The target was the KINB signaling pathway activation protein from Bacillales, possibly a single domain of it: MAVILGLQELQKEKQLKFERRLLRELSIDDMKGRIQRYFGQDFMEVLVEGYFDVAIEAFLLGANYSKFGYYGESVDDVRARCFKEEKFLIDTLFNFILYWREVTANNAFDEGLFYCCEGFVGEWWQDGFKTGEKRYKMKLH

The starting binder was a nanobody, numbered here sequentially rather than by an antibody scheme: QLQLVESGGGLVQAGGSMRLSCAASRNIGRMIVGWHRQAPGKQRELVAKIYGKHTLYADSVKGRFTISRDNTKNTVYLQMNSLKVEDTAVYYCAAFEFRANALYWGQGTQVTVSS

Folding the sequences together gives this model.
């Protein structure tokens, strides 16, 4: 039991180092620019922390799965592997924005906002995938 | 996963004051936390929300109610001043946990304002 926990701890530490390396490639200005492109005037600056968190998580999700692309799977096939994780990020950002914005407990589905969240998460996922695949090819991971 | 327990409700005369507390079972400092209320036969409505240092109030309570929190106690407060009969409702604490995509509700506390 203790040996198994020690191995799990070592793998977590290795994963954290990989993620820190990848995150050095993200810029606050790039994240803000993409928020502006996808959300525009509907951007809720008070919630910027959540937008950043989702961007980072989507990027890392793509990067962490990029090894399958390096080994020959298509981008679409790799994306299907993490469909549930990506959907969770989209839903999370969507519900976060809706919950702060709405003044009643009865929230109608905002299809336009959902598509913005979907596009935002998806583009960060693809950037993470490309970055992770590049580092994997150069053995920098 | 998160327990929210409201307290401080009861009977108060119009023009009076009352303070509600919402105690959480763990840290809520990174959550959107708020108070909602529901009068008999009406929809549940927002009273106030707090996220970070930002607050949002329903128009009907602006200037009379103040939401605040003490993160060292995992507690959110609603100070209600200049109470009116129309403030009579069950008051619910709610917290939205972003990373879990989860909304938690308390069981509610009754506030009755008598004329």
């Amino acid at each position: 039991m203790a040996v198994i926990l020690g191995l799990q701890e070592l793998q977590k530490e290795k994963q954290l180092k990989f993620e820190r390396r990848l995150l050095r490639e993200l810029s606050i200005d790039d994240m803000k620019g993409r928020i502006q492109r996808y959300f525009g005037q509907d951007f809720m600056e008070v919630l910027v922390e959540g937008y950043f968190d989702v961007a980072i998580e989507a990027f890392l999700l793509g990067a962490n799965y990029s090894k399958f692309g390096y080994y020959g799977e298509s981008v679409d096939d790799v994306r299907a592997r993490c469909f549930k994780e990506e959907k969770f990020l989209i839903d999370t950002l969507f519900n976060f924005i809706l919950y702060w914005r709405e003044v009643t407990a009865n929230n109608a589905f905002d299809e336009g906002l959902f598509y913005c969240c979907e596009g935002f998460v998806g583009e960060w996922w693809q950037d993470g995938f490309k970055t992770g695949e590049k580092r994997y090819k150069m053995k920098l991971h | 996963q998160l327990q929210l327990v409201e307290s401080g409700g009861g009977l108060v005369q119009a023009g009076g004051s009352m303070r509600l507390s919402c105690a959480a079972s763990r840290n809520i400092g990174r959550m959107i936390v708020g108070w909602h209320r529901q009068a008999p036969g009406k929809q549940r409505e927002l009273v106030a929300k707090i996220y970070g240092k930002h607050t949002l109030y329903a128009d009907s309570v602006k200037g009379r109610f103040t939401i605040s929190r003490d993160n060292t106690k995992n507690t959110v407060y609603l100070q209600m001043n200049s109470l009116k009969v129309e403030d009579t409702a069950v008051y619910y604490c709610a917290a939205f946990e972003f990373r879990a995509n989860a909304l938690y509700w308390g069981q509610g506390t009754q506030v009755t304002v008598s004329s």

The site was mostly helical, with an aromatic patch formed by target F96, Y99 and W100. Binder I32 in CDR1 lay against this patch, joined by K49, Y51, H54 and L56 in CDR2 and F96, F98 and L103 in CDR3. Binder R30 and R99 formed salt bridges with target E49 and D53, respectively.

All structures were computed, and each effect came from comparing predicted interfaces rather than from measurement. Every mutant was built on, and judged against, the best design so far, called the current lead.

## Mutant 1: K49→L and Y51→M

This CDR2 mutant was predicted to perform far worse than the starting design. Binder K49 had hydrogen-bonded to the backbone of target Y99 and E102, while Y51 had covered target V46, L47, F96 and W100. Leucine's side chain cannot form such bonds, but the mutant could not be placed reliably, so the cause remained uncertain.

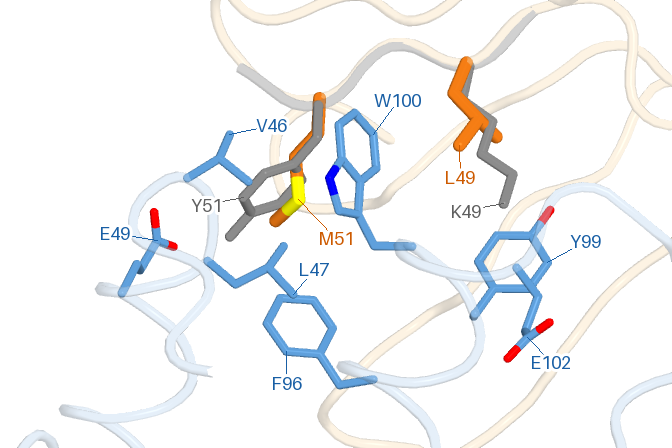
K49→L and Y51→M laid onto the earlier pose near target V46, Y99, W100 and E102, with old side chains gray, new ones orange and target residues blue. Throughout, dashed lines are the polar contacts of just the one model drawn; the description keeps to bonds found in a majority of the models.

## Mutant 2: F98→S and L103→I

These CDR3 replacements were unfavorable for predicted binding. Binder F98 had rested on target G50, D53, V54, T92 and F96, whereas serine offered only contact with F96 and a backbone hydrogen bond to T92. Binder I103 met target Y99 as leucine had, so lost hydrophobic bulk at position 98 seemed the likelier cause.

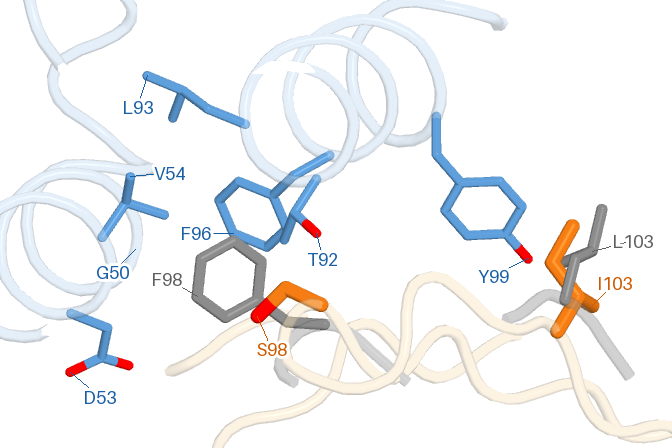
F98→S and L103→I with target V54, T92, F96 and Y99.

## Mutant 3: A94→K

The A94→K mutant was one to drop, with weaker modelled binding. At the base of CDR3, alanine had only grazed target Y99. Lysine formed a salt bridge with target E102, and binder K49 gained a bond to the backbone of target W100, but binder I32 and L103 lost contact with Y99. The new polar contacts apparently did not repay the lost packing.

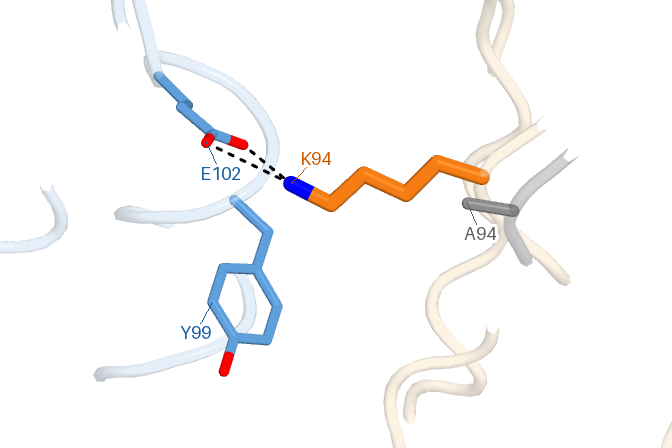
A94→K with target Y99 and E102.

## Mutant 4: L56→I

According to the model, L56→I likely enhanced binding, and this mutant became the current lead. Both side chains at this CDR2 position lay against target W100, so the contacts did not explain the gain. Isoleucine branches closer to the backbone and may have fitted the ring better.

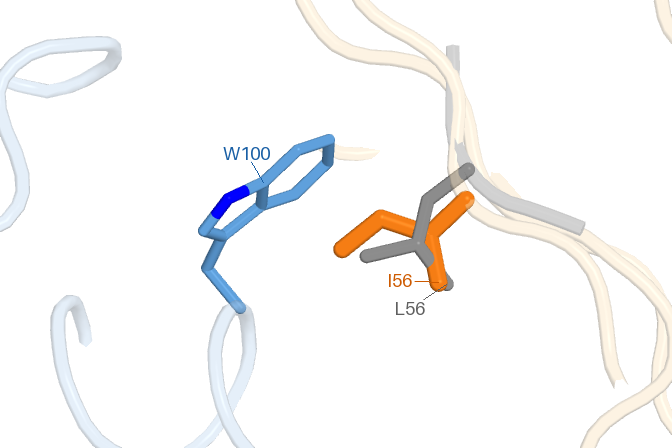
L56→I beside target W100.

## Mutant 5: Y51→S and F98→L

This mutant was predicted to perform worse than the current lead. Binder S51 retained target W100 but gave up V46, L47 and F96, while L98 kept the partners that phenylalanine had in the lead. Shrinking position 51 was therefore the more plausible cost. Gains elsewhere, including a salt bridge from binder R30 to target D53, did not compensate.

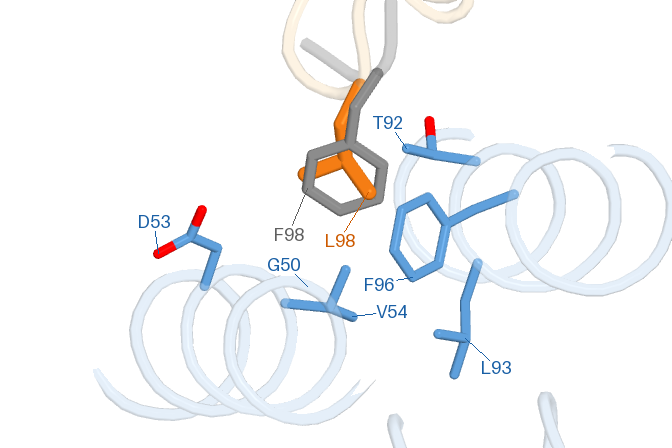
F98→L with target G50, V54, T92 and F96.

## Mutant 6: Y51→N and H54→Y

This CDR2 pair was strongly unfavorable for predicted binding. Binder Y51 and H54 had both leaned on target V46 and W100. A small, polar asparagine would probably cover that nonpolar surface poorly, but no trustworthy pose emerged to show what either replacement did.

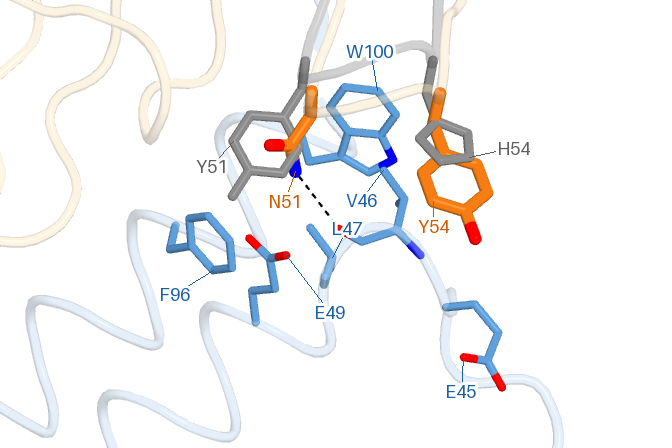
Y51→N and H54→Y with target V46, L47, F96 and W100.

## Mutant 7: N101→F

The N101→F mutant was discarded, as it was expected to bind far worse. In CDR3, asparagine had touched target F88 and T92 and hydrogen-bonded to N95. Phenylalanine reached the same residues without that bond, suggesting that a bulky ring was a poor substitute for a well-placed amide.

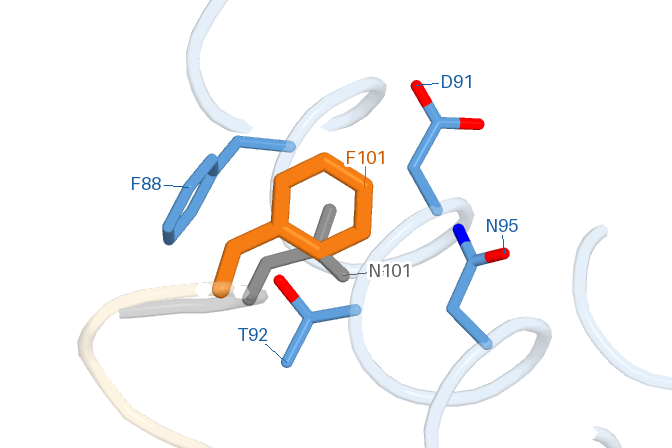
N101→F with target F88, T92 and N95.

## Mutant 8: I32→V and H54→Y

The model indicated that these replacements likely diminished binding sharply. Binder V32 still met the aromatic patch, Y54 still met target V46 and W100, and R30 gained a salt bridge to target D53. The contacts left the loss unexplained, a reminder that keeping the same neighbours need not mean keeping the same fit.

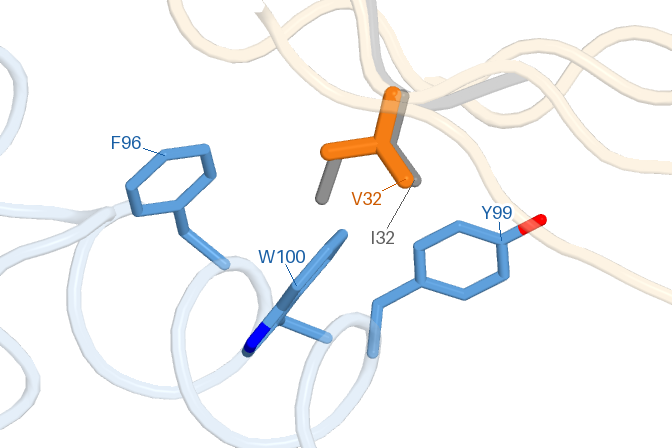
I32→V with target F96, Y99 and W100.

## Mutant 9: H54→V and T55→I

In the predictions, this CDR2 mutant fared worse than the current lead. Binder V54 kept histidine's contacts with target V46 and W100, while I55 lost threonine's faint touch on W100. Binder K49 also lost its bond to the backbone of target E102, which may have outweighed new contacts with target D53 and E57.

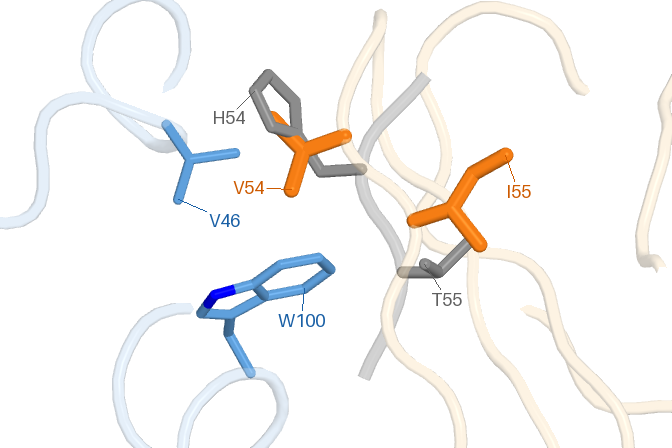
H54→V and T55→I with target V46 and W100.

## Mutant 10: A94→I

A94→I was unfavorable for computed binding. Like alanine, isoleucine only brushed target Y99, although binder R99 gained a salt bridge to target E57. The contacts gave no clear cause, but together with the lysine result, this suggested little room at position 94.

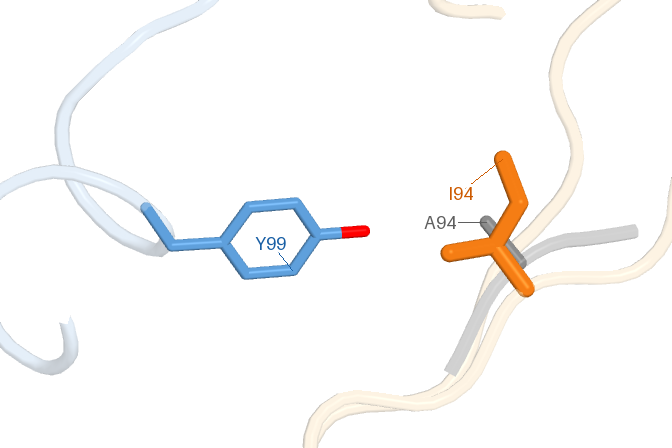
A94→I beside target Y99.

## Mutant 11: N101→I

The N101→I mutant was dropped for weaker predicted binding. Isoleucine lay against target F88, T92 and N95 but could not reproduce asparagine's hydrogen bond to N95. An aromatic and an aliphatic replacement had now each failed alone, strengthening the inference that this bond mattered.

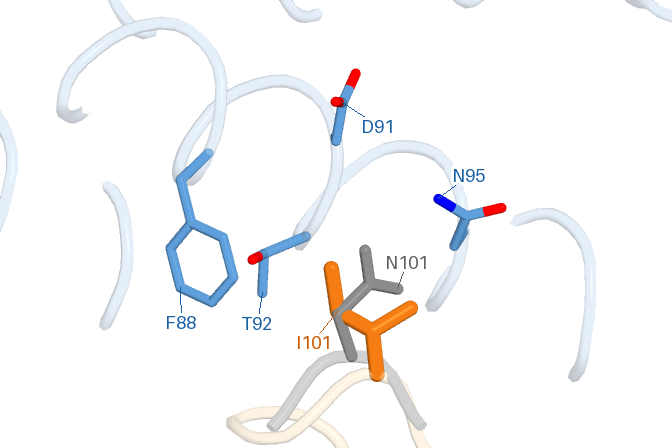
N101→I with target F88, T92 and N95.

## Mutant 12: G34→T and F98→L

By the model's account, this pair likely enhanced binding, and both replacements joined L56→I in the current lead. In CDR1, G34 had made no lasting target contact, whereas threonine both packed against target Y99 and hydrogen-bonded to it. Binder L98 preserved contact with target G50, V54, T92 and F96, and binder R30 and R99 gained salt bridges to target D53 and E57, respectively.

Threonine's methyl and hydroxyl groups suit a tyrosine, which also has nonpolar and polar parts. That made T34 a plausible source of the gain, though neither replacement was tested alone.

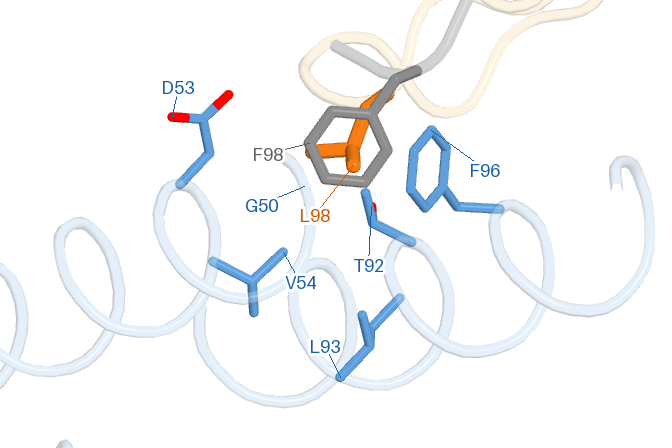
F98→L among target G50, V54, T92 and F96.

## Mutant 13: I32→V and N101→S

This mutant was predicted to do worse than the current lead. Binder V32 stayed on the aromatic patch. S101 still touched target F88 and T92, but hydrogen-bonded to T92 instead of N95. Polarity alone may thus have been insufficient at position 101, although the shorter side chain at 32 could also have contributed.

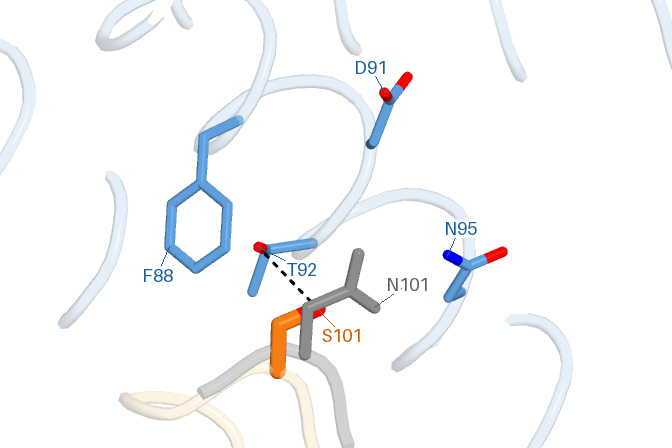
N101→S with target F88, T92 and N95.

## Mutant 14: K49→R and L103→Y

These replacements were highly unfavorable for modelled binding. In the lead, binder K49 bonded to the backbone of target Y99, W100 and E102. Arginine kept only the Y99 bond, though it added a salt bridge to E102. Binder Y103 still met target Y99, but T34 no longer packed there, and R30 lost its bridge to target E49. Preserving the charge apparently did not preserve lysine's geometry, and the larger Y103 may have disturbed its neighbours.

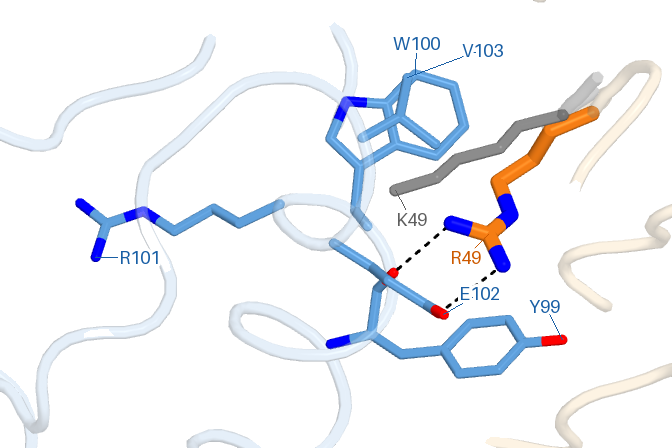
K49→R with target Y99, W100 and E102.

## Mutant 15: R30→D and A100→V

This mutant brought no real gain or loss in predicted binding, so the current lead stayed. In CDR1, aspartate gave up arginine's salt bridges to target E49 and D53. In CDR3, V100 skimmed target F88 as alanine had, and N101 gained packing against target N95. The R30 bridges seemed dispensable, unless the CDR3 change had offset their loss.

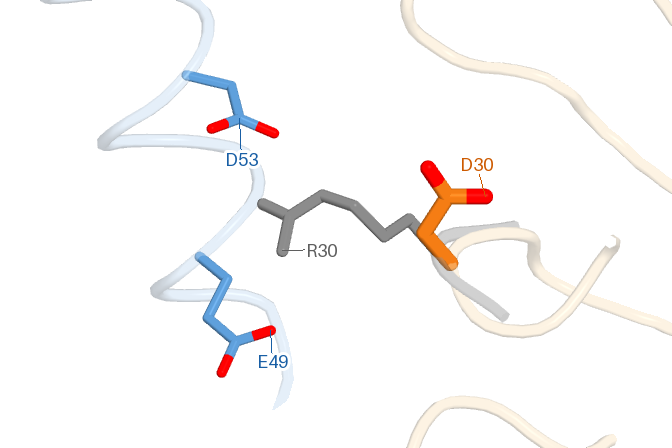
R30→D with target E49 and D53.

## Mutant 16: Y51→L and G52→R

The model suggested that this CDR2 pair likely enhanced binding, and the mutant became the current lead. Binder L51 kept target V46, F96 and W100, giving up L47 and a hydrogen bond that tyrosine had made to the backbone of target G50. Where glycine had made no stable contact, R52 lay along target E49 and formed a salt bridge with it. Binder K53 gained a bridge to target E45, H54 also reached E45, and R30 added packing against E49.

Leucine probably preserved enough hydrophobic cover while the added positive charge complemented the target's glutamates, but the two contributions were not separated.

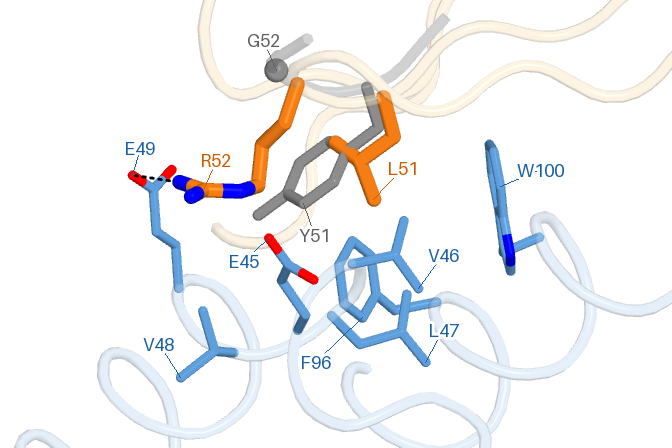
Y51→L and G52→R with target E45, V46, E49, F96 and W100.

## Mutant 17: I32→T and K49→F

This mutant was predicted to perform far worse than the current lead, and it adopted a different pose. Binder T32 left the aromatic patch and hydrogen-bonded to target D53, while F49 lacked lysine's backbone bonds and settled on target F52 and I56. Removing a hydrophobic and a polar anchor together probably undid the original arrangement.

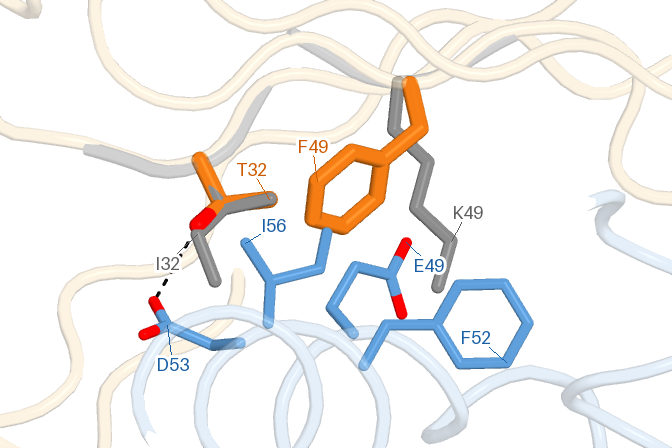
I32→T and K49→F, with the old binder laid onto the new pose, near target E49, F52, D53 and I56.

## Mutant 18: A94→H

A94→H was strongly unfavorable for predicted binding. Histidine, like alanine, scarcely reached target Y99, while binder R30 lost its packing against target E49 and K53 its bridge to target E45. As with lysine and isoleucine, extra bulk here may have unsettled the surrounding loops.

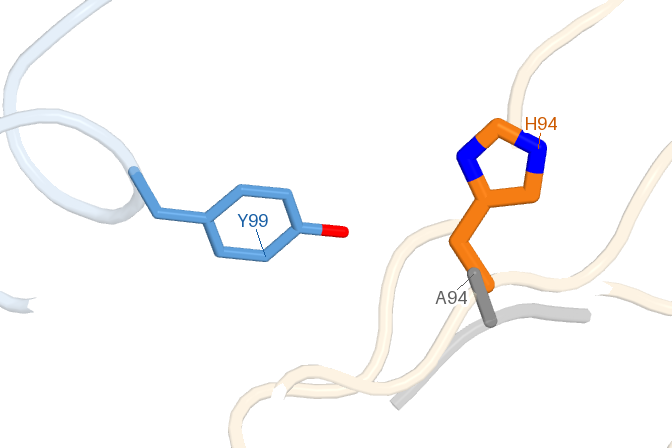
A94→H beside target Y99.

## The final design and what the predictions favored

The best design was mutant 16, which carried G34→T, Y51→L, G52→R, L56→I and F98→L. Its interface was modelled with confidence, and its predicted binding was far better than that of the starting nanobody.

Its sequence was: QLQLVESGGGLVQAGGSMRLSCAASRNIGRMIVTWHRQAPGKQRELVAKILRKHTIYADSVKGRFTISRDNTKNTVYLQMNSLKVEDTAVYYCAAFELRANALYWGQGTQVTVSS

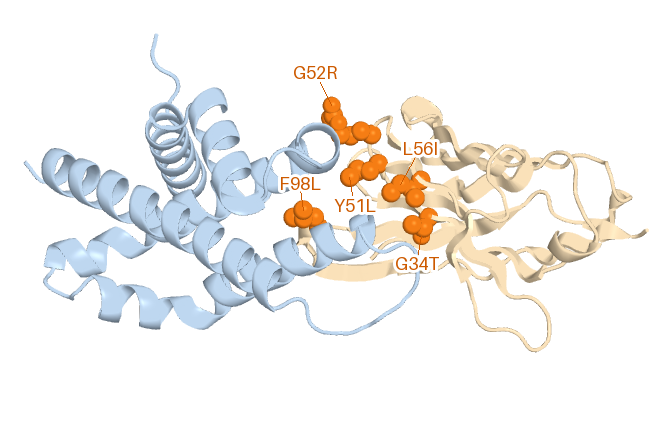
The final complex, with the target pale blue, the binder pale orange and side chains that differ from the start shown as orange spheres.

The predictions favored hydrophobic cover over target F96, Y99 and W100, supplied by binder I32, L51, I56, F96, L98 and L103. Isoleucine outperformed leucine at 56. Leucine could stand in for the aromatic residues at 51 and 98, whereas mutants with small polar residues there lost ground.

Around this core, they favored precisely placed polar groups: lysine at 49 for the backbone of target Y99, W100 and E102, asparagine at 101 for target N95, and probably threonine at 34 for target Y99. Basic residues at 52 and 53 appeared to suit target E49 and E45, although extra salt bridges did not by themselves ensure a gain.

The clearest things to avoid were enlarging binder A94 and making N101 hydrophobic, since single replacements showed both costs. Every mutant that altered binder I32, K49 or H54 also had weaker predicted binding, which argued for keeping them, though each was changed only alongside another residue.